The target is a thioredoxin domain-containing protein from Microbotryum.

Target sequence: MPLVFPSFSVQSPDQVLSQVPEATSSASPFFLTFFASIDPNTGESWCIDCRKAQPVIDQHVPEANSALVFVGDRSEWKSSPLREAFGISRIPTIVKLTSKPSATSVSDSTSSHLVESDILDQAKLKKFLNLE

Starting nanobody, numbered sequentially along the chain: QVQLQESGGGLVQAGGSLRLSCAASGTSSIFSVMGWYRQAPGKQREWVAGIVGRVNTDYADFVKGRFTISRDNAKNTVFLQMNSLKPEDTAVYYCNRVNVLNPGEPDPWGKGTQVTVSS

A model of the two together, with the target as the first chain:
């Protein structure tokens, strides 16, 4: 029996921000994981760094206070408005929010980032996710 | 052991509405895809709707505009709001959970919930 996956649209910055709960705070942060989309020809994320990180992200990043954000294919990512809106230039990146932004971009004072190889360091990841 | 429990089925008149629920035991990852499928007697199980994360949804053409998939903020429960029901929607409805990065190993199917639409 074939399983069918949803067709994934690339989210705009506003759509991503709409996922952030109003109650988001330093005590109850919200995490956004920016990840390369699945290449339909290979069935895998097109970004090797994303593929390296996926087991660690899968194991440790909780679904409850998080949202996954696919950034599109290589072409879509290169010109993505998500880069400026969330201060990201590399994937995978996990962005920690300590408040829901009132604008279409996050601020340095209410957000922090964990990027690529730092995600692979499980001690850094767990501390970043408040799991210790 | 991961288990999926469907509920909310029943008998309803054509044009009516039902809301199905799917409760999943165990922890989901952010890569989890939840979906609804249905199987009428003598037919193959067919995909109805799917959701990834909070907002990435998709629907089979035969239910577009009538059915809405949604997810609890806790992400352990998925709903299917079924409006404008037709007799051809009569089936056992199943939910399923699969990791998008390992689609060959879906969670075991639950028992499903019967939806019967009378004309």
């Amino acid at each position: 029996m074939p399983l069918v996956f949803p067709s994934f649209s690339v989210q705009s910055p506003d759509q991503v921000l709409s996922q952030v709960p109003e109650a988001t705070s330093s005590a109850s942060p919200f995490f956004l994981t920016f990840f390369a989309s699945i290449d339909p020809n290979t069935g895998e994320s097109w970004c090797i760094d994303c593929r390296k990180a996926q087991p660690v992200i899968d194991q440790h990043v909780p679904e409850a206070n998080s949202a996954l954000v696919f950034v599109g294919d290589r072409s879509e990512w290169k010109s993505s408005p998500l880069r400026e809106a969330f201060g990201i230039s590399r994937i995978p990146t996990i962005v920690k929010l300590t408040s829901k932004p009132s604008a279409t971009s996050v601020s340095d004072s209410t957000s922090s980032h964990l990027v690529e190889s730092d995600i692979l360091d499980q001690a850094k990841l767990k501390k970043f996710l408040n799991l210790e | 052991q991961v288990q999926l429990q469907e509920s909310g089925g029943g008998l309803v008149q054509a044009g009516g509405s039902l809301r199905l629920s799917c409760a999943a035991s165990g922890t989901s990852s952010i890569f989890s895809v939840m979906g609804w499928y249905r199987q009428a007697p003598g037919k193959q199980r067919e995909w109805v709707a799917g959701i990834v994360g909070r907002v990435n949804t998709d629907y089979a053409d035969f239910v577009k505009g009538r059915f809405t998939i949604s997810r609890d903020n806790a992400k352990n429960t998925v709903f299917l709001q079924m409006n404008s029901l037709k007799p051809e929607d009569t089936a056992v409805y199943y939910c399923n959970r699969v990791n998008v990065l390992n689609p060959g190993e879906p969670d075991p199917w639950g028992k499903g919930t019967q939806v019967t639409v009378s004309s």

All structures here are predicted, and the binding outcomes are computed from their interfaces rather than measured.

The first design changes F to Y at position 31 and P to I at position 103. The binder's F31, in CDR1, rests against target F35, I57, D58 and L68, while P103, in CDR3, touches target F5. For this variant, the interface is predicted to bind worse, so the start remains the running best. Y31 trades target F35 for Q54, and I103 still meets F5. The added hydroxyl may suit this largely hydrophobic patch poorly, but either change could be responsible.

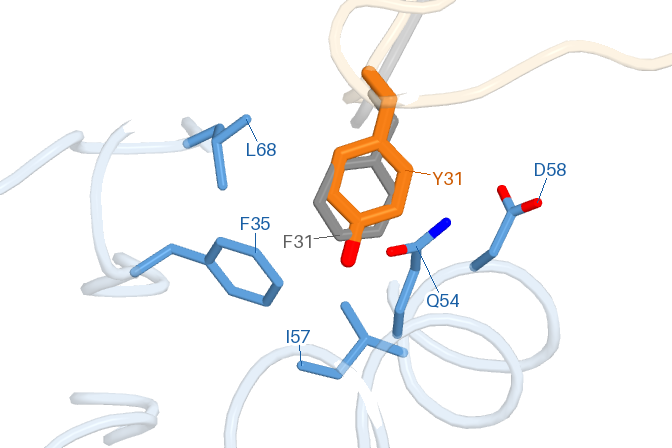
F to Y at position 31, with the old side chain gray, the new one orange and target F35, Q54, I57, D58 and L68 blue. The close-ups each come from a single predicted structure, whose polar contacts are dashed; the text counts only contacts that most of the models share.

Next come F to H at position 31 and V to N at position 55, replacing that same ring and a CDR2 valine that touches target Q19. Predicted binding versus the running best: weaker. Neither new side chain is placed reliably, so contacts cannot explain the result.

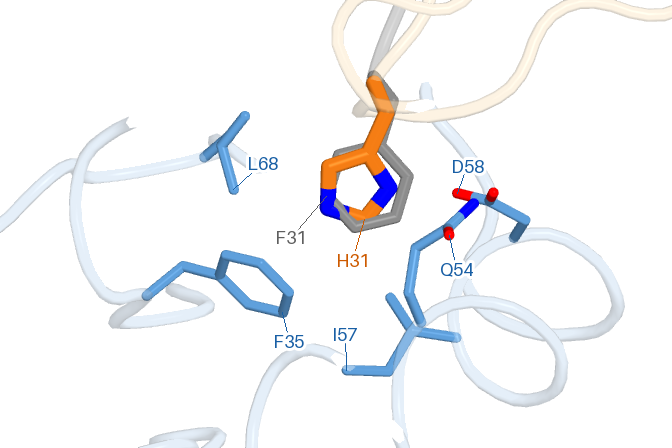
F to H at position 31, beside target F35, Q54, I57, D58 and L68.

D to I at position 58 replaces a CDR2 aspartate that lies against target P6 and hydrogen-bonds to the backbone of S7. Following this change, the target is expected to be bound better, making this the running best. I58 contacts target F5 and F8, and binder V33 shifts from P6 to F8. Covering those aromatic loop residues probably repays the lost hydrogen bond in this setting.

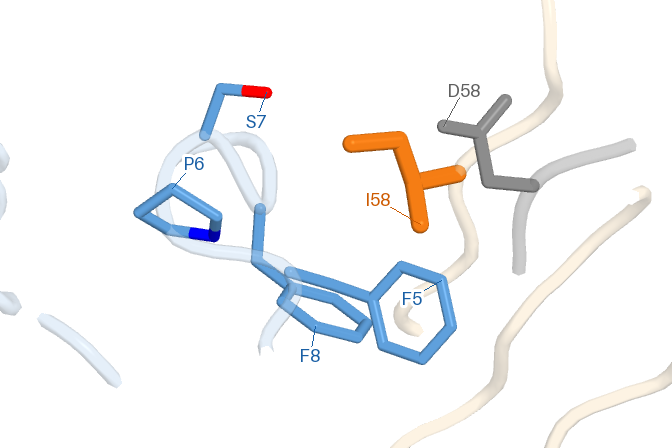
D to I at position 58, along target F5, P6, S7 and F8.

On that background, F to Y at position 31 is tried alone. Here F31 touches target F35, Q54, I57, D58 and L68. Predicted affinity is severely compromised. Y31 hydrogen-bonds to the backbone of target Q54 but again loses F35. Since the only addition is a hydroxyl, accommodating that polar group likely draws the ring out of its hydrophobic seat.

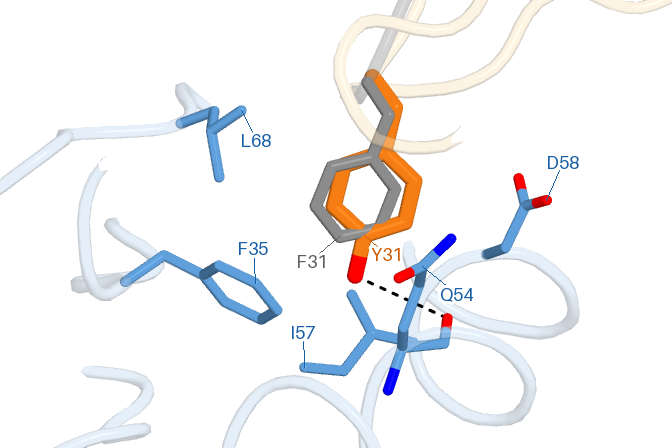
F to Y at position 31, among target F35, Q54, I57, D58 and L68.

Another design combines I to V at position 30, I to S at position 51 and N to D at position 96. I30, in CDR1, contacts target T33, I57, V61, E63 and L68; I51 only grazes target F8, and N96 has no stable partner on the target. In the modelled complex, this variant binds less favorably than the running best. V30 settles against target V61, S66, A67 and L68, S51 makes no lasting contact, and D96 brushes M1 and L3. Lost hydrophobic bulk or altered loop support could be the cost, but the changes cannot be separated.

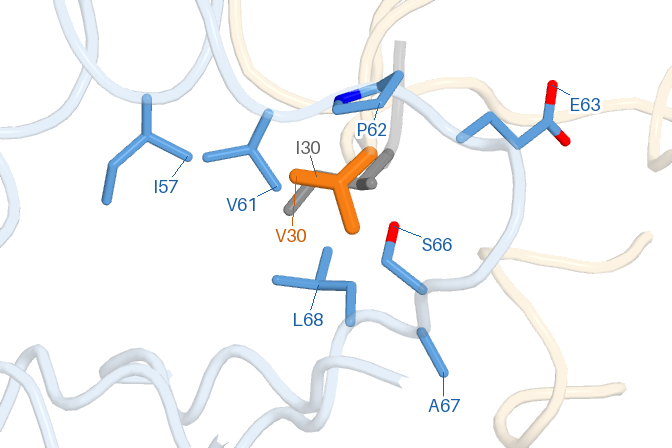
I to V at position 30, near target I57, V61, E63, S66, A67 and L68.

V to R at position 98 alters a CDR3 residue that touches target L3. For this variant, the interface is predicted to bind better, and R98 is carried forward. The arginine reaches both L3 and F5, while binder N56 and K75 gain hydrogen bonds to target Q11 and the E63 backbone, respectively. R98 forms no salt bridge, so its length may matter more than its charge.

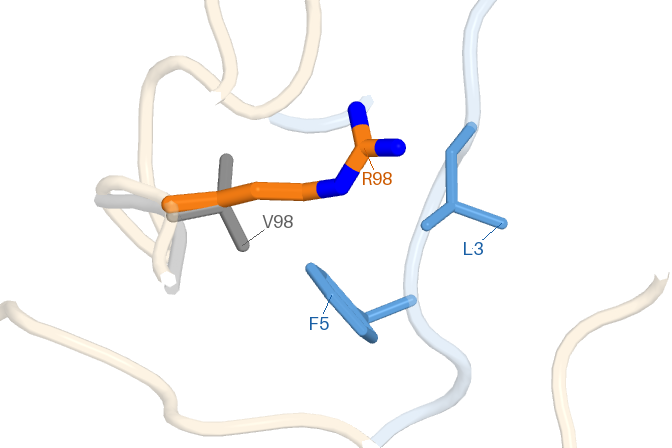
V to R at position 98, with target L3 and F5.

The next design pairs R to V at position 54 with L to F at position 101. R54, in CDR2, skims target Q19, and L101, in CDR3, sits against target F35, I38 and Q54. Against the running best, computed binding is stronger, and both changes stay. V54 remains marginal, whereas F101 keeps the leucine's partners and adds target E44, S45 and F70. Binder I30 also moves from target T33 and I57 toward S66 and A67, gaining a backbone hydrogen bond with V61. The broad ring plausibly fills its site more fully, though this pair alone cannot assign the credit.

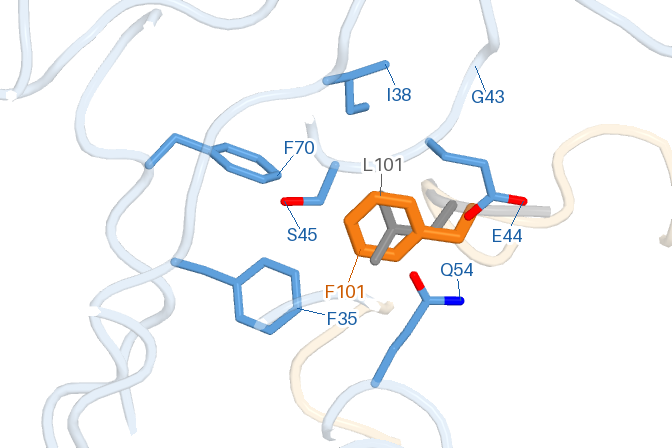
L to F at position 101, among target F35, I38, E44, S45, Q54 and F70.

Now take I to D at position 58 with P to E at position 106. I58 covers target F5, P6 and F8, while P106, in CDR3, has no persistent contact. After these changes, the target is predicted to be bound worse than by the running best. Binder D58 recovers its bond to the target S7 backbone but gives up both phenylalanines, and E106 only just reaches M1. Either the reduced aromatic contact or the loss of proline could account for the drop.

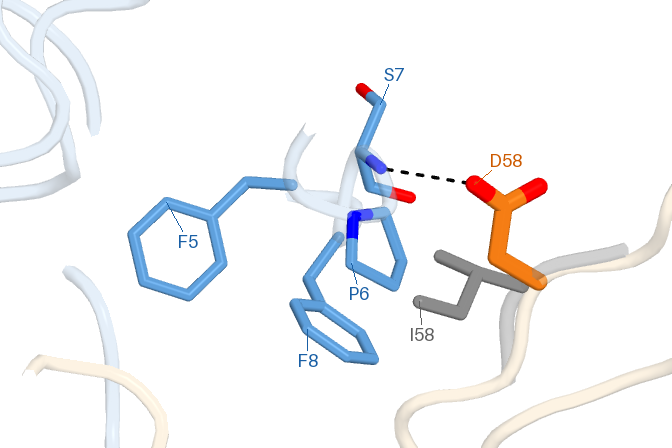
I to D at position 58, beside target F5, P6, S7 and F8.

V to I at position 52, V to L at position 54 and F to L at position 101 arrive together. V52 touches target F8 and L68, V54 grazes Q19, and F101 occupies the site around F35 and I38. Predicted affinity is essentially unaltered, so the running best stands. I52 keeps the same partners, L54 lies against target Q19 with a backbone hydrogen bond, and L101 loses E44, S45 and F70. A gain in CDR2 may be offsetting a loss in CDR3.

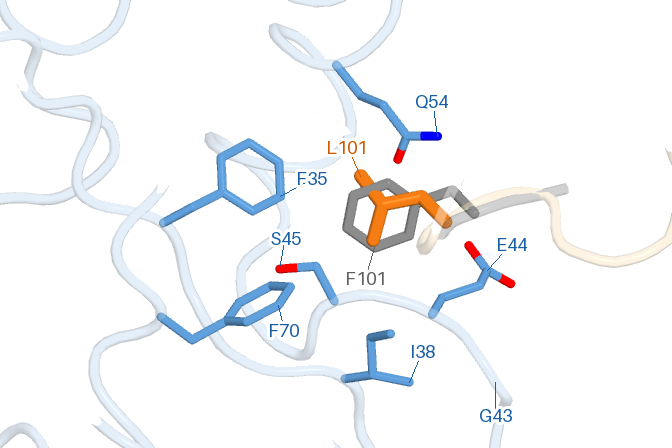
F to L at position 101, with target F35, I38, E44, S45, Q54 and F70.

F to L at position 101 then appears alone, removing the ring that spans target F35, I38, E44, S45, Q54 and F70. In the modelled complex, this variant binds less favorably than the running best. Leucine retains only F35, I38 and Q54. This isolates the value of phenylalanine, probably its wider reach, and supports the idea that the previous design's CDR2 changes were compensating.

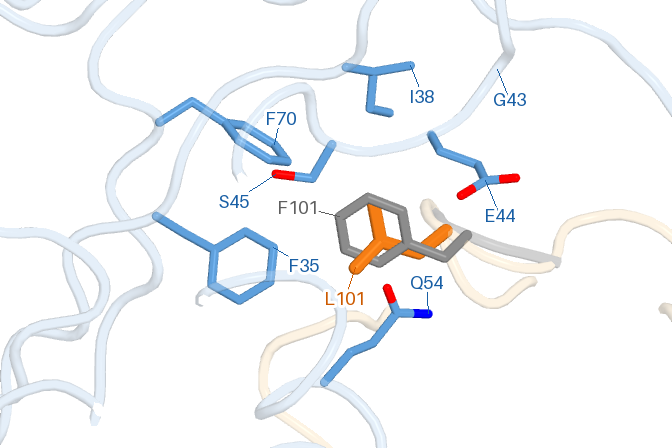
F to L at position 101, facing target F35, I38, E44, S45, Q54 and F70.

In CDR1, S to D at position 28 comes with S to T at position 29. S28 shares a backbone hydrogen bond with target E63, and S29 hydrogen-bonds to target D58. The resulting interface is predicted to bind worse. T29 keeps the serine's contacts, but D28 puts a negative charge beside E63, and the backbone bonds from binder positions 28 and 30 disappear. Repulsion is a reasonable suspect, although the aspartate is not tested alone.

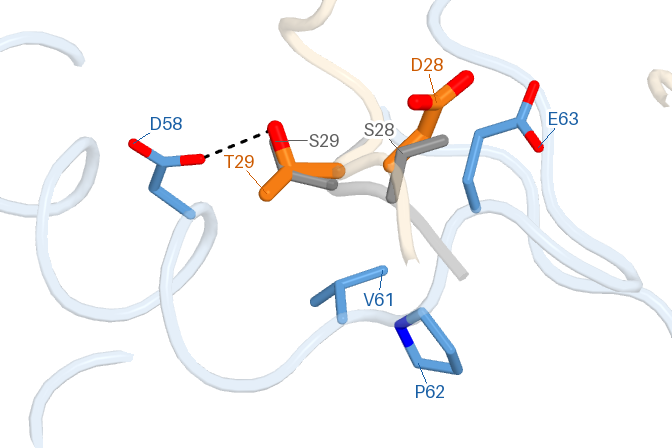
S to D at position 28 and S to T at position 29, near target D58, V61, P62 and E63.

V to M at position 33 lengthens a CDR1 side chain that contacts target F5 and F8. Predicted binding versus the running best: about equivalent, and valine stays. M33 meets the same rings, which suggests that there is room for the extra length but little to gain from it here.

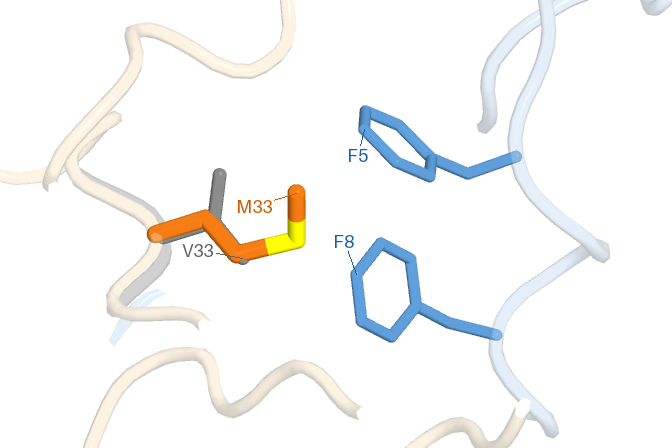
V to M at position 33, against target F5 and F8.

The next design has I to N at position 30, V to R at position 52 and V to G at position 55. I30 nestles against target V61, S66, A67 and L68, V52 against F8 and L68, and V55 against Q19. Following these changes, the target is expected to be bound far worse. N30 hydrogen-bonds to target S66 and the V61 backbone, R52 touches F8 and F70 and bonds to the L68 backbone, and G55 loses contact. The new polar bonds apparently cannot make up for the aliphatic side chains removed, though no single change can be blamed.

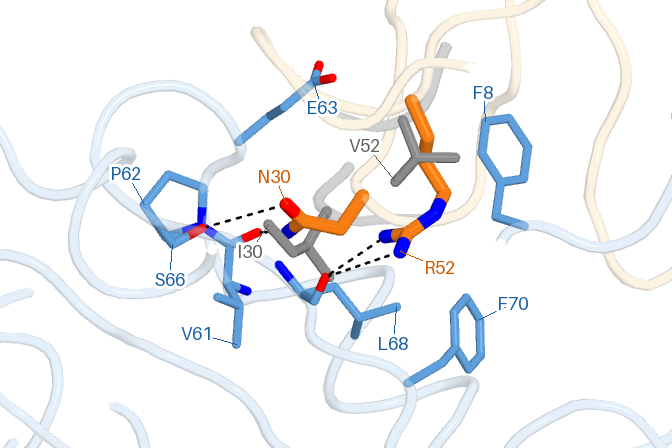
I to N at position 30 and V to R at position 52, with target F8, V61, E63, S66, L68 and F70.

V to A at position 33, I to L at position 58 and F to G at position 101 involve all three CDRs. V33 and I58 share target F5 and F8, and F101 fills the site around F35, I38 and F70. Computed affinity is heavily compromised. A33 keeps its partners and L58 trades target F5 for S7, but G101 merely brushes I38, G43, E44 and Q54. Emptying that site probably contributes, in line with the leucine result, though the other changes may add to the loss.

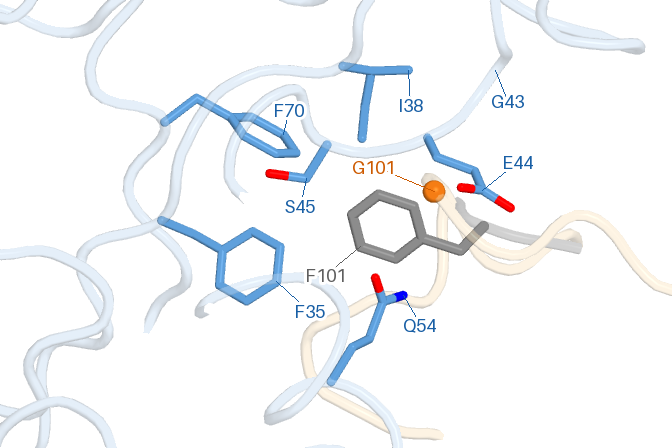
F to G at position 101, among target F35, I38, G43, E44, S45, Q54 and F70.

P to E at position 106, by itself, replaces a residue with no regular target contact. In the modelled complex, the variant binds less favorably than the running best. E106 makes no stable contact either, yet binder W47 shifts from target F5 toward M1 and P2, and binder V33 loses F8. Proline may help indirectly by restraining CDR3. The earlier loss with both D58 and E106 in the binder therefore cannot be pinned on the aspartate.

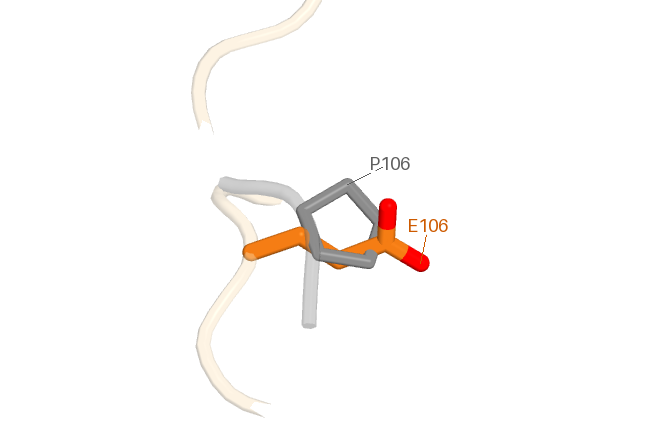
P to E at position 106, with no target residue close enough to show.

F to S at position 31 puts a small polar residue in place of the ring touching target F35, Q54, I57, D58 and L68. For this variant, the interface is predicted to bind far worse. S31 offers only a hydrogen bond to target D58. Together with the tyrosine and histidine designs, this suggests that the site needs both bulk and a nonpolar surface.

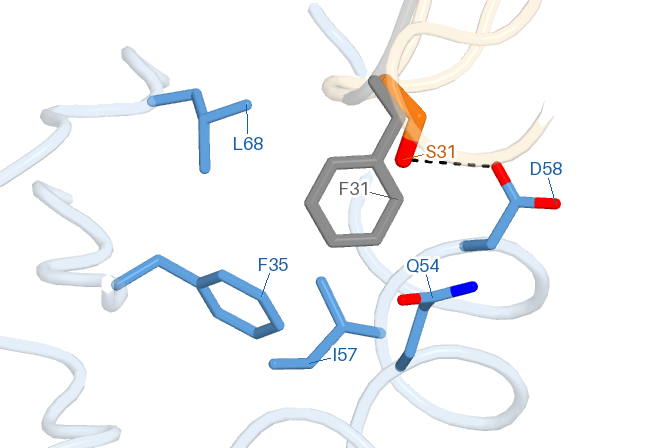
F to S at position 31, beside target F35, Q54, I57, D58 and L68.

Another design makes I to L at position 30, S to L at position 32 and R to L at position 98. I30 contacts target V61, S66, A67 and L68, S32 grazes E63, and R98 lies over L3 and F5. Against the running best, predicted binding is much weaker. L30 adds target T33 but loses the backbone bond to V61, L32 finds no steady partner, and L98 reaches only L3. A disturbed CDR1 backbone and shorter reach at position 98 may both contribute.

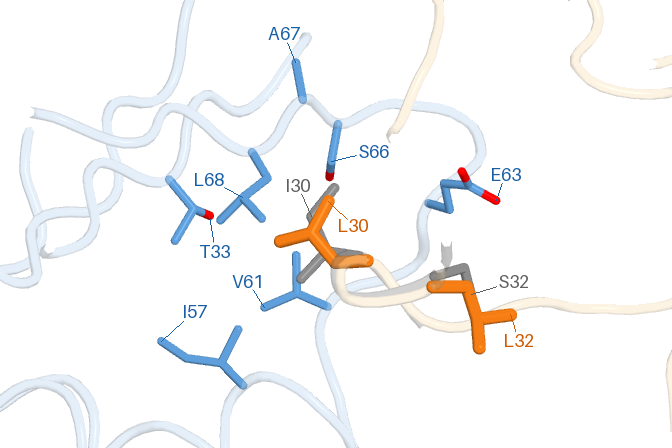
I to L at position 30 and S to L at position 32, near target T33, V61, E63, S66, A67 and L68.

V to M at position 33 and I to D at position 58 now join E to P at position 105. V33 touches target F5 and F8, I58 touches those and P6, and E105, in CDR3, has no settled contact. Following these changes, the target is predicted to be bound better, and all three are kept. M33 moves onto target P6, binder D58 lies along P6, S7 and F8 while bonding to the S7 backbone, and P105 meets M1, as does binder Y37. The target's N-terminal loop seems to settle differently. Proline might encourage that, but it is never tested alone, so the gain belongs to the combination.

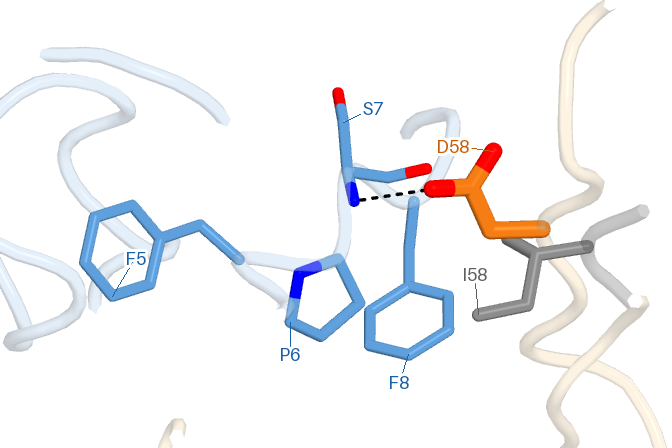
I to D at position 58, along target F5, P6, S7 and F8.

That design is the best overall and is predicted to bind far better than the start, with a confidently modelled interface. It carries M33, V54, R98, F101 and P105, with position 58 back to its original aspartate.

Final sequence: QVQLQESGGGLVQAGGSLRLSCAASGTSSIFSMMGWYRQAPGKQREWVAGIVGVVNTDYADFVKGRFTISRDNAKNTVFLQMNSLKPEDTAVYYCNRRNVFNPGPPDPWGKGTQVTVSS

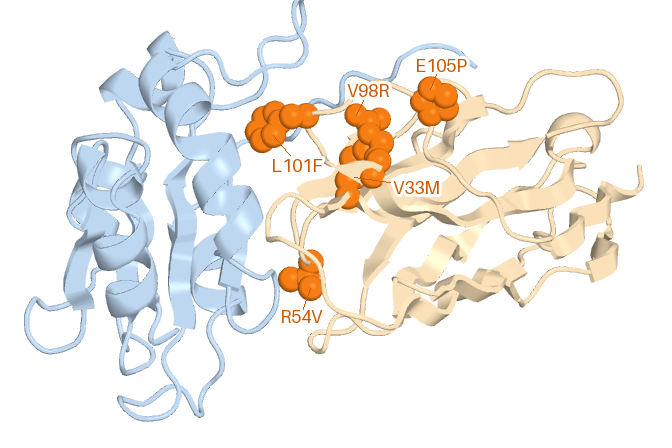
The final complex, with the target pale blue, the binder pale orange and side chains that differ from the start as orange spheres.

For this target, the predictions favor phenylalanine at binder positions 31 and 101, the first against target F35, I57 and L68 and the second against F35, I38 and F70. They also favor the long arginine at 98, beside the target's N-terminal loop, and proline at 106, probably for loop shape. Each of those preferences is backed by a single change.

Evidence from combined changes is softer. It favors isoleucine at 30, aliphatic residues at 52 and 55, and a CDR1 backbone able to hydrogen-bond with target V61 and E63. Binder position 58 depends on context: isoleucine improves predicted binding in the starting design, while aspartate works alongside M33 and P105.

The predictions argue against polar substitutions at 31, even tyrosine, against shrinking 101, and against glutamate at 106. More tentatively, they disfavor an acid at 28 next to target E63, and trading the hydrophobic side chains at 30 and 52 for polar ones, even when new hydrogen bonds form.